Editing a nanobody against a HigA family antidote protein

The starting design is a nanobody that sits across an acidic helix and a nearby loop of its target, a bacterial HigA family addiction module antidote protein. All structures and binding outcomes here come from computation, and none has been measured.

Target sequence: MTNITKNEFKPNYAVPPGETLEETLEAIGMSQQELAERIGQPLKTINELIQGKTAITADTALQLEKVIGVSAEFWLRLEQQYRETLARLYEQEHLVQILPK

Starting nanobody: QVQLVESGGGLVQPGGSLRLSCAASGSISIFIPAGWYRQAPGKQRELVAHIRSSGRTKYADSVKGRFTISRDNAKNTVYLQMNSLKPEDTAVYYCNERTLGPGLGGGGPLEIYDSWGQGTQVTVSS

This is the structural model for those sequences.
Amino acid sequence: MTNITKNEFKPNYAVPPGETLEETLEAIGMSQQELAERIGQPLKTINELIQGKTAITADTALQLEKVIGVSAEFWLRLEQQYRETLARLYEQEHLVQILPK
Amino acid sequence: QVQLVESGGGLVQPGGSLRLSCAASGSISIFIPAGWYRQAPGKQRELVAHIRSSGRTKYADSVKGRFTISRDNAKNTVYLQMNSLKPEDTAVYYCNERTLGPGLGGGGPLEIYDSWGQGTQVTVSS
């Protein structure tokens, strides 16, 4: 049997990109209200991003780069990794349920 | 760009104490959060404690009241004080830090760096 399915580390959790956004704002001393004003979005929209209720889009990633300075590529990669991790965890749960005993 | 060096692990009796250290070195960076994770044999890596740049902390239920995470900003070092240690605390402990710093090429956008230590063994046994 191939060893390519053996991995040294696969996290059992997914970190939503909004958690990273909130932590980054804290680190640079920018409030969510200030971010909302500078990117021209309602505070509610920023809250939803941080809560993980909405995905980071390309437009939002570019706005975050302009205002925070962290590359749009980073934000989009973080979103992709989050969605990939969610899919992997879901597949692991369904694989266990489907496999015969 | 950031290197994390863990220390303070070892063998200790139940009820004992250990203090883990995670010293950061390397490129100039802004600290975002840090955390301690652990992985016992045959188990998945789990969060033990987390500290944000604001000083706000979070702990796994299994360690609340016994473990304390802290940071010395002057030394760029994150600590995990572990008291009342139990055999189930036996694991390899890893530190993780995220920092904000310049990207490749210097003139472009900033990057967030995600760094992991090599791990330090904690064994709680009589």

Numbering runs sequentially along each chain, without an antibody scheme. The nanobody's CDR1 lies against target Glu23 and Ala27, while CDR2 faces target Glu22, Glu23 and Glu26. CDR3 reaches from target Thr20 to the loop from Gly69 to Ser71, and the framework meets target Phe9 and Asn12. Each candidate edits the baseline, the best nanobody so far, which stays in place unless the candidate beats it.

What happens with glutamate in place of Ser54 in CDR2? The edit is predicted to weaken binding greatly. Serine only grazes target Glu26, and the candidate has no reliable pose. A negative charge beside that glutamate may be unwelcome in this setting, though the effect could depend on neighboring residues.

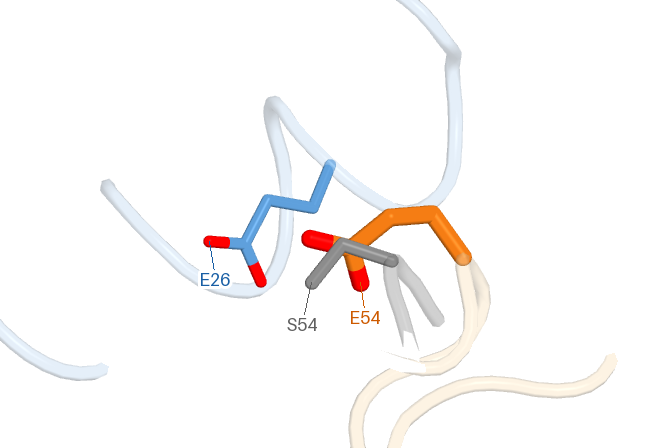
Glutamate in place of Ser54 near target Glu26, with the old side chain gray, the new one orange and target residues blue. These views use one predicted model apiece and draw its polar contacts as dashes; the text follows the consensus of the predictions, so the two can differ.

How does a candidate fare with tyrosine in place of Phe31, leucine in place of His50 and aspartate in place of Ser54? Affinity is expected to fall, and no dependable pose emerges. Leucine cannot make His50's hydrogen bond to target Glu23, while the other positions only brush target Ala27 and Glu26. The lost bond is a plausible cause, but it is not isolated.

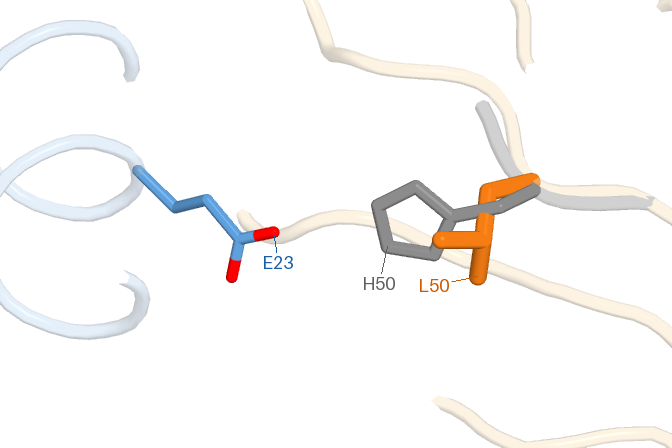
Leucine in place of His50, overlaid on the baseline pose, with target Glu23.

What about histidine in place of Arg52, glutamine in place of Arg98 and valine in place of Leu100? Together they are predicted to weaken binding severely. Arg52 forms salt bridges with target Glu22, Glu23 and Glu26, Arg98 hydrogen-bonds to target Thr20, and Leu100 skims target Ile28 and Val70. The candidate loses positive charge facing an acidic helix, which may explain its uncertain placement.

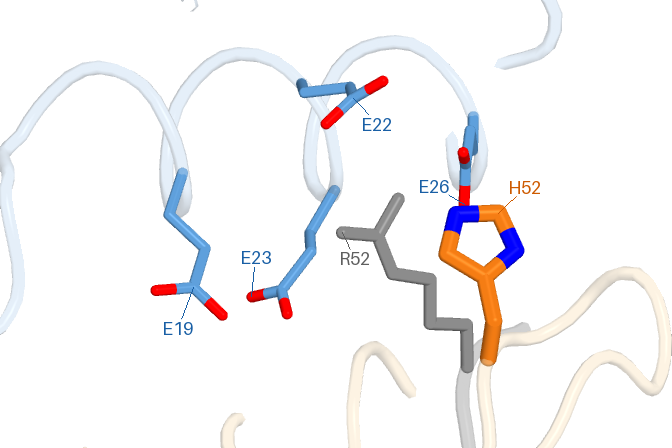
Histidine in place of Arg52, overlaid on the baseline pose, with target Glu19, Glu22, Glu23 and Glu26.

What follows from valine in place of Arg52, arginine in place of Ser53 and phenylalanine in place of Leu110? A large drop in affinity is expected, with no settled pose. Valine cannot form salt bridges, and Ser53, which hydrogen-bonds to the backbone of target Ala27, becomes much bulkier. So does Leu110, which rests on target Gly69 and Val70. Any of these could be responsible.

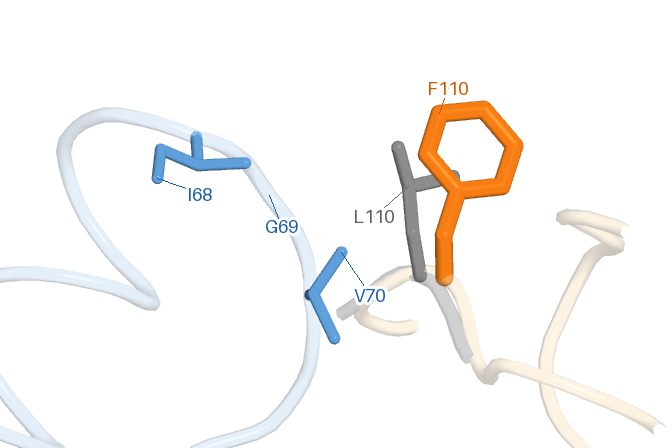
Phenylalanine in place of Leu110, with target Ile68, Gly69 and Val70.

How do threonine in place of Ile32, leucine in place of Lys58 and aspartate in place of Leu100 perform? They are predicted to weaken binding sharply. Ile32 lies against target Glu23 and Ala27, and Lys58 just reaches target Glu19. No new pose can be trusted, but aspartate at 100 seems a poor match for the nonpolar target Ile28 and Val70.

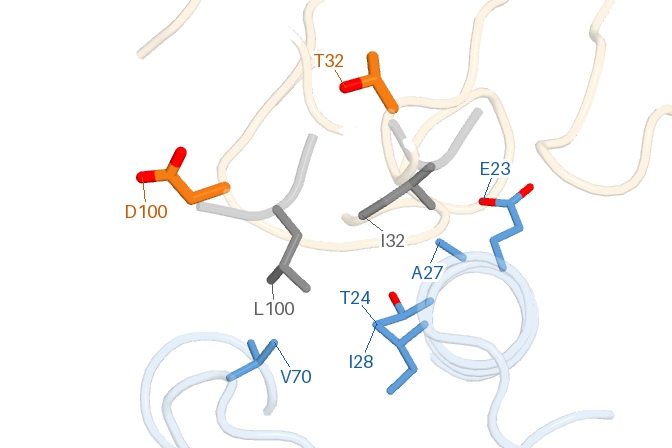
Aspartate in place of Leu100 and threonine in place of Ile32, overlaid on the baseline pose, with target Glu23, Thr24, Ala27, Ile28 and Val70.

What comes of phenylalanine in place of both Leu100 and Leu110, with valine in place of Ile112? This candidate is expected to reduce affinity greatly, and its placement is unresolved. In the baseline, Leu110 makes backbone hydrogen bonds with target Gly69 and Ser71, and Ile112 nestles against target Thr24, Val70 and Phe74. The edits stay hydrophobic, so shape may be the difficulty.

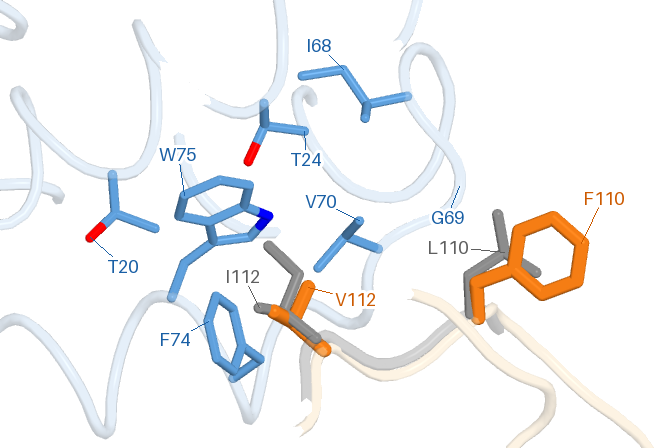
Phenylalanine in place of Leu110 and valine in place of Ile112, with target residues including Gly69, Val70 and Phe74.

What does asparagine in place of Arg98 do alone? Predicted binding is far weaker, with no reliable pose. Asparagine is shorter and uncharged, so it probably cannot reproduce arginine's hydrogen bond to target Thr20 or its attraction to the acidic helix.

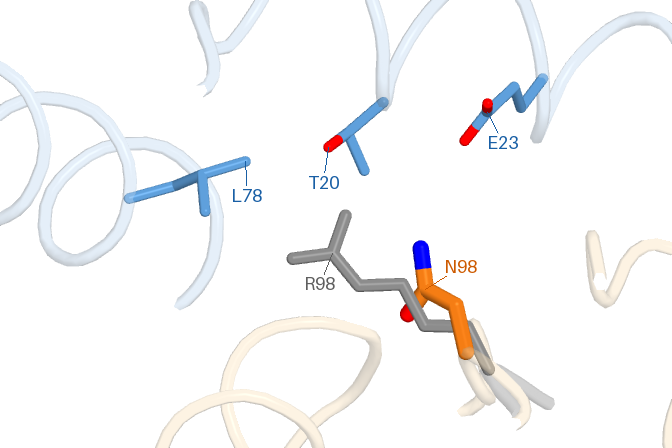
Asparagine in place of Arg98, overlaid on the baseline pose, with target Thr20, Glu23 and Leu78.

And histidine in place of Arg52 alone? It is expected to reduce affinity steeply, leaving the pose undetermined. Histidine is mostly neutral and is unlikely to replace the salt bridges to the target's glutamates. Its rigid ring may also fit badly, so this does not show that charge is essential here.

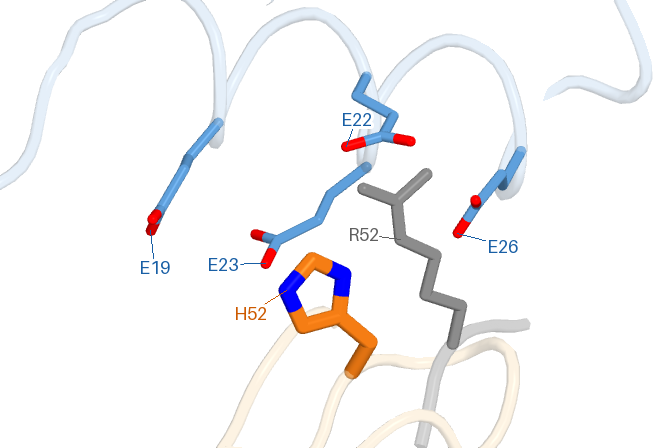
Histidine in place of Arg52, with target Glu19, Glu22, Glu23 and Glu26.

Where do glutamate in place of Arg98, isoleucine in place of Leu100 and aspartate in place of Ile112 lead? Binding is predicted to weaken greatly, and no credible pose results. The charge near target Thr20 is reversed, and the hydrophobic side chain against target Val70 and Phe74 becomes an acid. Both seem costly, and the conservative edit at 100 cannot be judged separately.

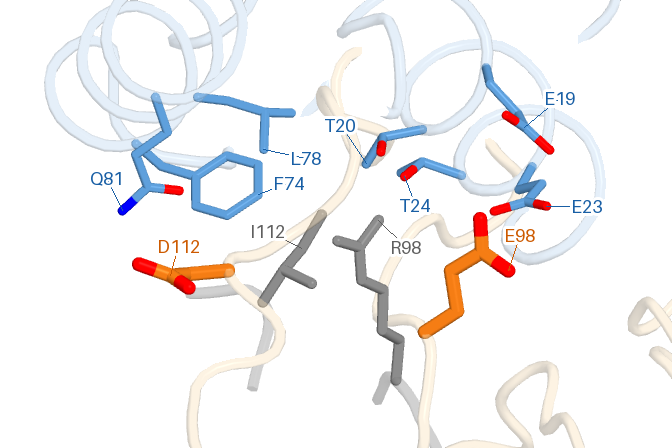
Aspartate in place of Ile112 and glutamate in place of Arg98, overlaid on the baseline pose, with target residues including Thr20, Glu23 and Phe74.

What is the effect of alanine in place of Ile32, threonine in place of Leu100 and arginine in place of Glu111? Expected affinity is much lower. Alanine offers less surface to target Glu23 and Ala27, and threonine adds polarity near target Val70. Glu111 only grazes target Ser71 and Phe74, but arginine there might repel target Arg77. Without a firm pose, these remain guesses.

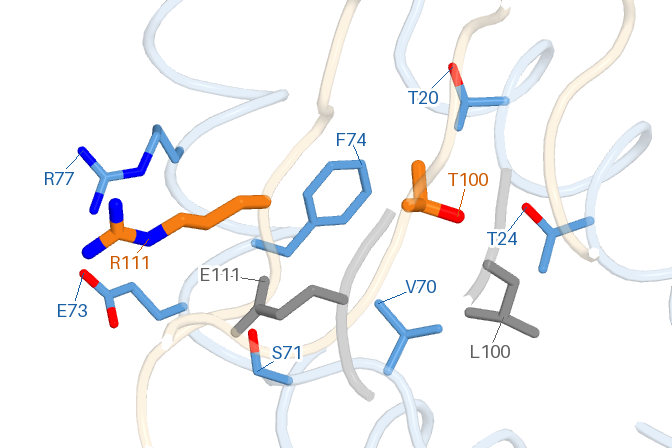
Arginine in place of Glu111 and threonine in place of Leu100, overlaid on the baseline pose, with target residues including Val70, Ser71 and Arg77.

What happens with alanine in place of Pro33 in CDR1? The edit is predicted to strengthen binding and enters the baseline. Proline presses against target Glu23, whereas alanine hardly reaches it. Contacts alone do not explain the gain, though removing proline's ring may let the backbone settle more comfortably.

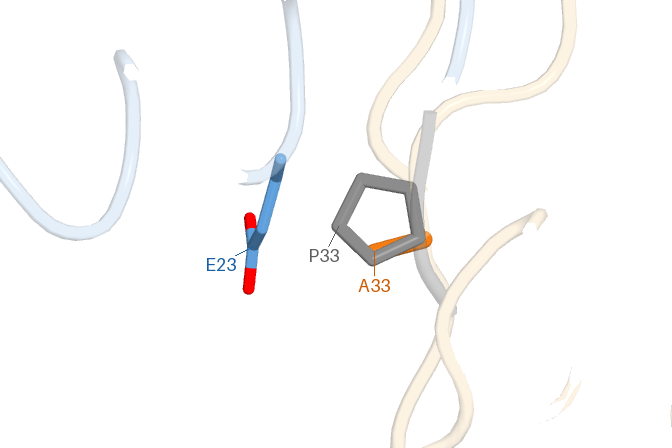
Alanine in place of Pro33, with target Glu23.

How do tyrosine in place of Phe31, isoleucine in place of Leu100 and glutamate in place of Tyr113 fare? They are expected to enhance affinity, and all are carried forward. Position 31 still brushes target Ala27, Ile100 adds a light touch on target Thr24, and position 113 makes no lasting contact either way.

Elsewhere, the nanobody's Glu111 gains a hydrogen bond to target Ser71 and a salt bridge with target Arg77, while nearing the like-charged target Glu73. This may outweigh the loss of Ser53's packing on target Ala27 and of a salt bridge from Arg98 to target Glu23. No single edit can take the credit.

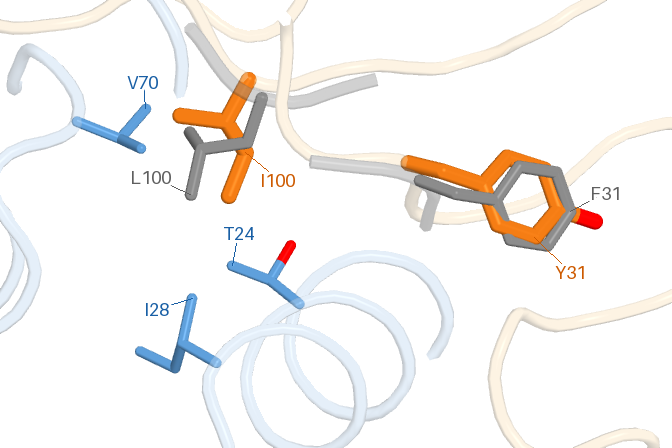
Isoleucine in place of Leu100 and tyrosine in place of Phe31, with target Thr24, Ile28 and Val70.

What about threonine in place of Arg52, glutamate in place of Ser54 and asparagine in place of Arg98? This combination is predicted to weaken binding. Thr52 stays against target Glu23 without the salt bridges. Position 54 loses the hydrogen bond that serine makes to target Glu26 in this baseline, and Asn98 scarcely reaches target Thr20. The pose shifts, bringing the framework to target Asn7 and Tyr13 but taking the nanobody's Pro109 off target Glu65 and Ser71.

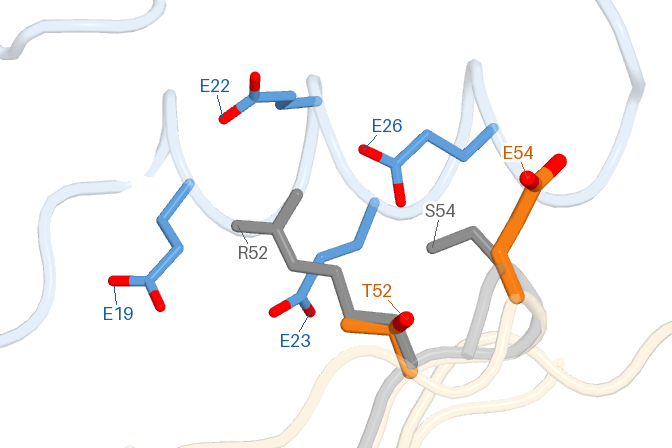
Threonine in place of Arg52 and glutamate in place of Ser54, with target Glu19, Glu22, Glu23 and Glu26.

What follows from leucine in place of Tyr31, tyrosine in place of Ile32 and lysine in place of Ile100? A large loss of affinity is expected, with no dependable pose. Tyrosine may be too bulky where Ile32 meets target Glu23 and Ala27, and lysine brings charge toward target Ile28 and Val70. The part played by position 31 is unclear.

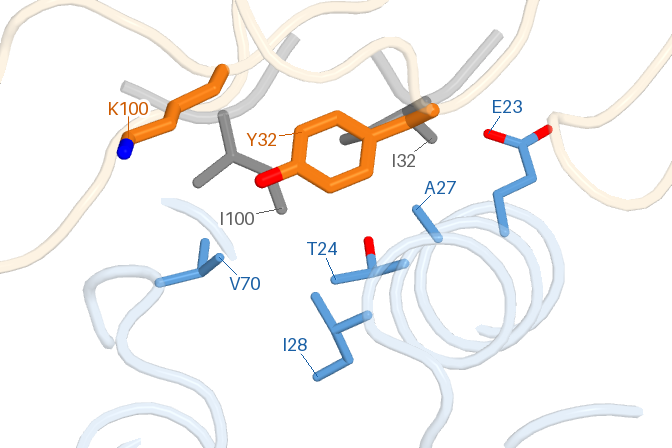
Tyrosine in place of Ile32 and lysine in place of Ile100, with target Glu23, Thr24, Ala27, Ile28 and Val70.

How does a candidate do with threonine in place of Arg52, glutamate in place of Ser54 and tyrosine in place of Glu113? It is predicted to strengthen binding and becomes the baseline. Thr52 lies against target Glu23, Glu54 rests on target Glu26 without a hydrogen bond, and Ser53 again packs against target Ala27. The restored Tyr113 has no steady contact.

These contacts do not readily explain the gain, but Arg52's salt bridges are evidently dispensable here. The earlier candidate with the same CDR2 pair lacked Arg98, which supports a role for that arginine, although position 113 also differs.

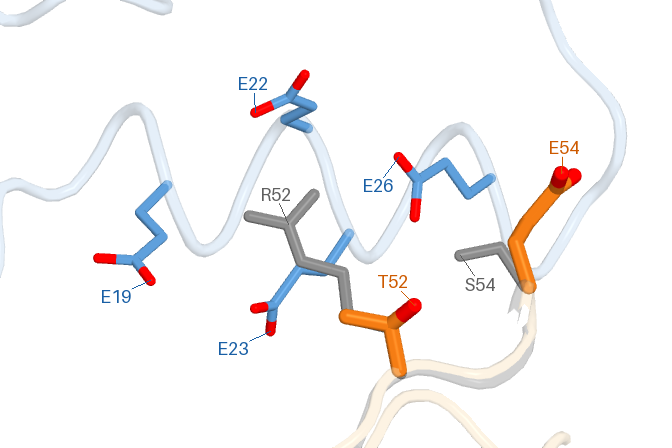
Threonine in place of Arg52 and glutamate in place of Ser54, with target Glu19, Glu22, Glu23 and Glu26.

What comes of asparagine in place of Arg56, glutamate in place of Ile100 and valine in place of Leu110? Predicted binding is much weaker, and the placement is uncertain. Asparagine cannot keep Arg56's salt bridge with target Glu26, glutamate faces nonpolar target Ile28 and Val70, and valine offers less surface to target Gly69 and Val70. Their separate costs are unknown.

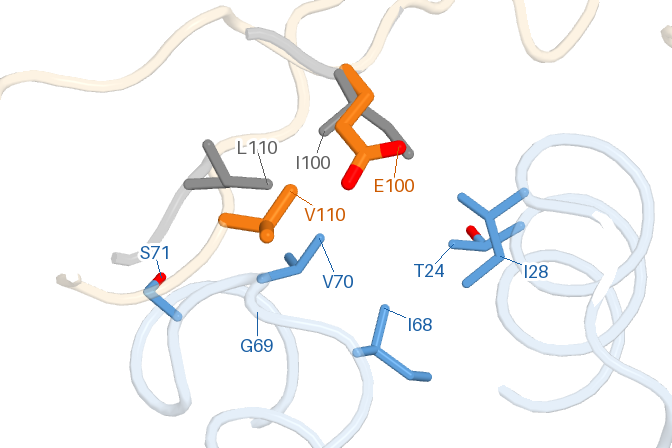
Valine in place of Leu110 and glutamate in place of Ile100, overlaid on the baseline pose, with target residues including Ile28, Gly69 and Val70.

The best design overall carries Tyr31, Ala33, Thr52, Glu54 and Ile100, with Tyr113 as at the start. Its modelled interface is confident, and it is predicted to bind far more strongly than the starting nanobody.

Final nanobody: QVQLVESGGGLVQPGGSLRLSCAASGSISIYIAAGWYRQAPGKQRELVAHITSEGRTKYADSVKGRFTISRDNAKNTVYLQMNSLKPEDTAVYYCNERTIGPGLGGGGPLEIYDSWGQGTQVTVSS

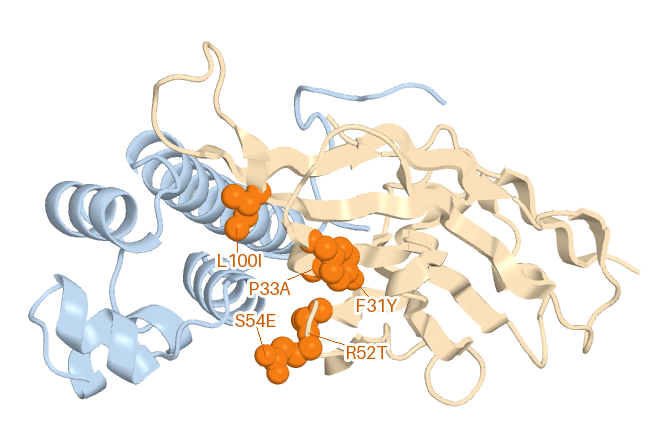
The final complex, with the target pale blue, the nanobody pale orange and side chains that differ from the start as orange spheres.

Along the target's acidic helix, the predictions favor hydrogen-bond donors and long basic side chains: His50 to target Glu23, Arg56 to target Glu26, Lys58 to target Glu19 and Arg98 to target Thr20. They also favor alanine over proline at 33. Charge matching is not the whole story, since Thr52 and Glu54 are accepted together, although histidine at 52 and glutamate at 54 each fare badly alone in the starting design.

Elsewhere the predictions favor medium-sized aliphatic side chains, with Ile32 against target Ala27 and Ile100, Leu110 and Ile112 around target Val70. Leu110 also pairs its backbone with the target loop, Glu111 meets target Arg77, and framework residues cover target Phe9 and Tyr13. They argue against replacing Arg98, putting charge at 100 or 112, and resizing 32 or 110, though of these only the warning about Arg98 rests on an isolated edit.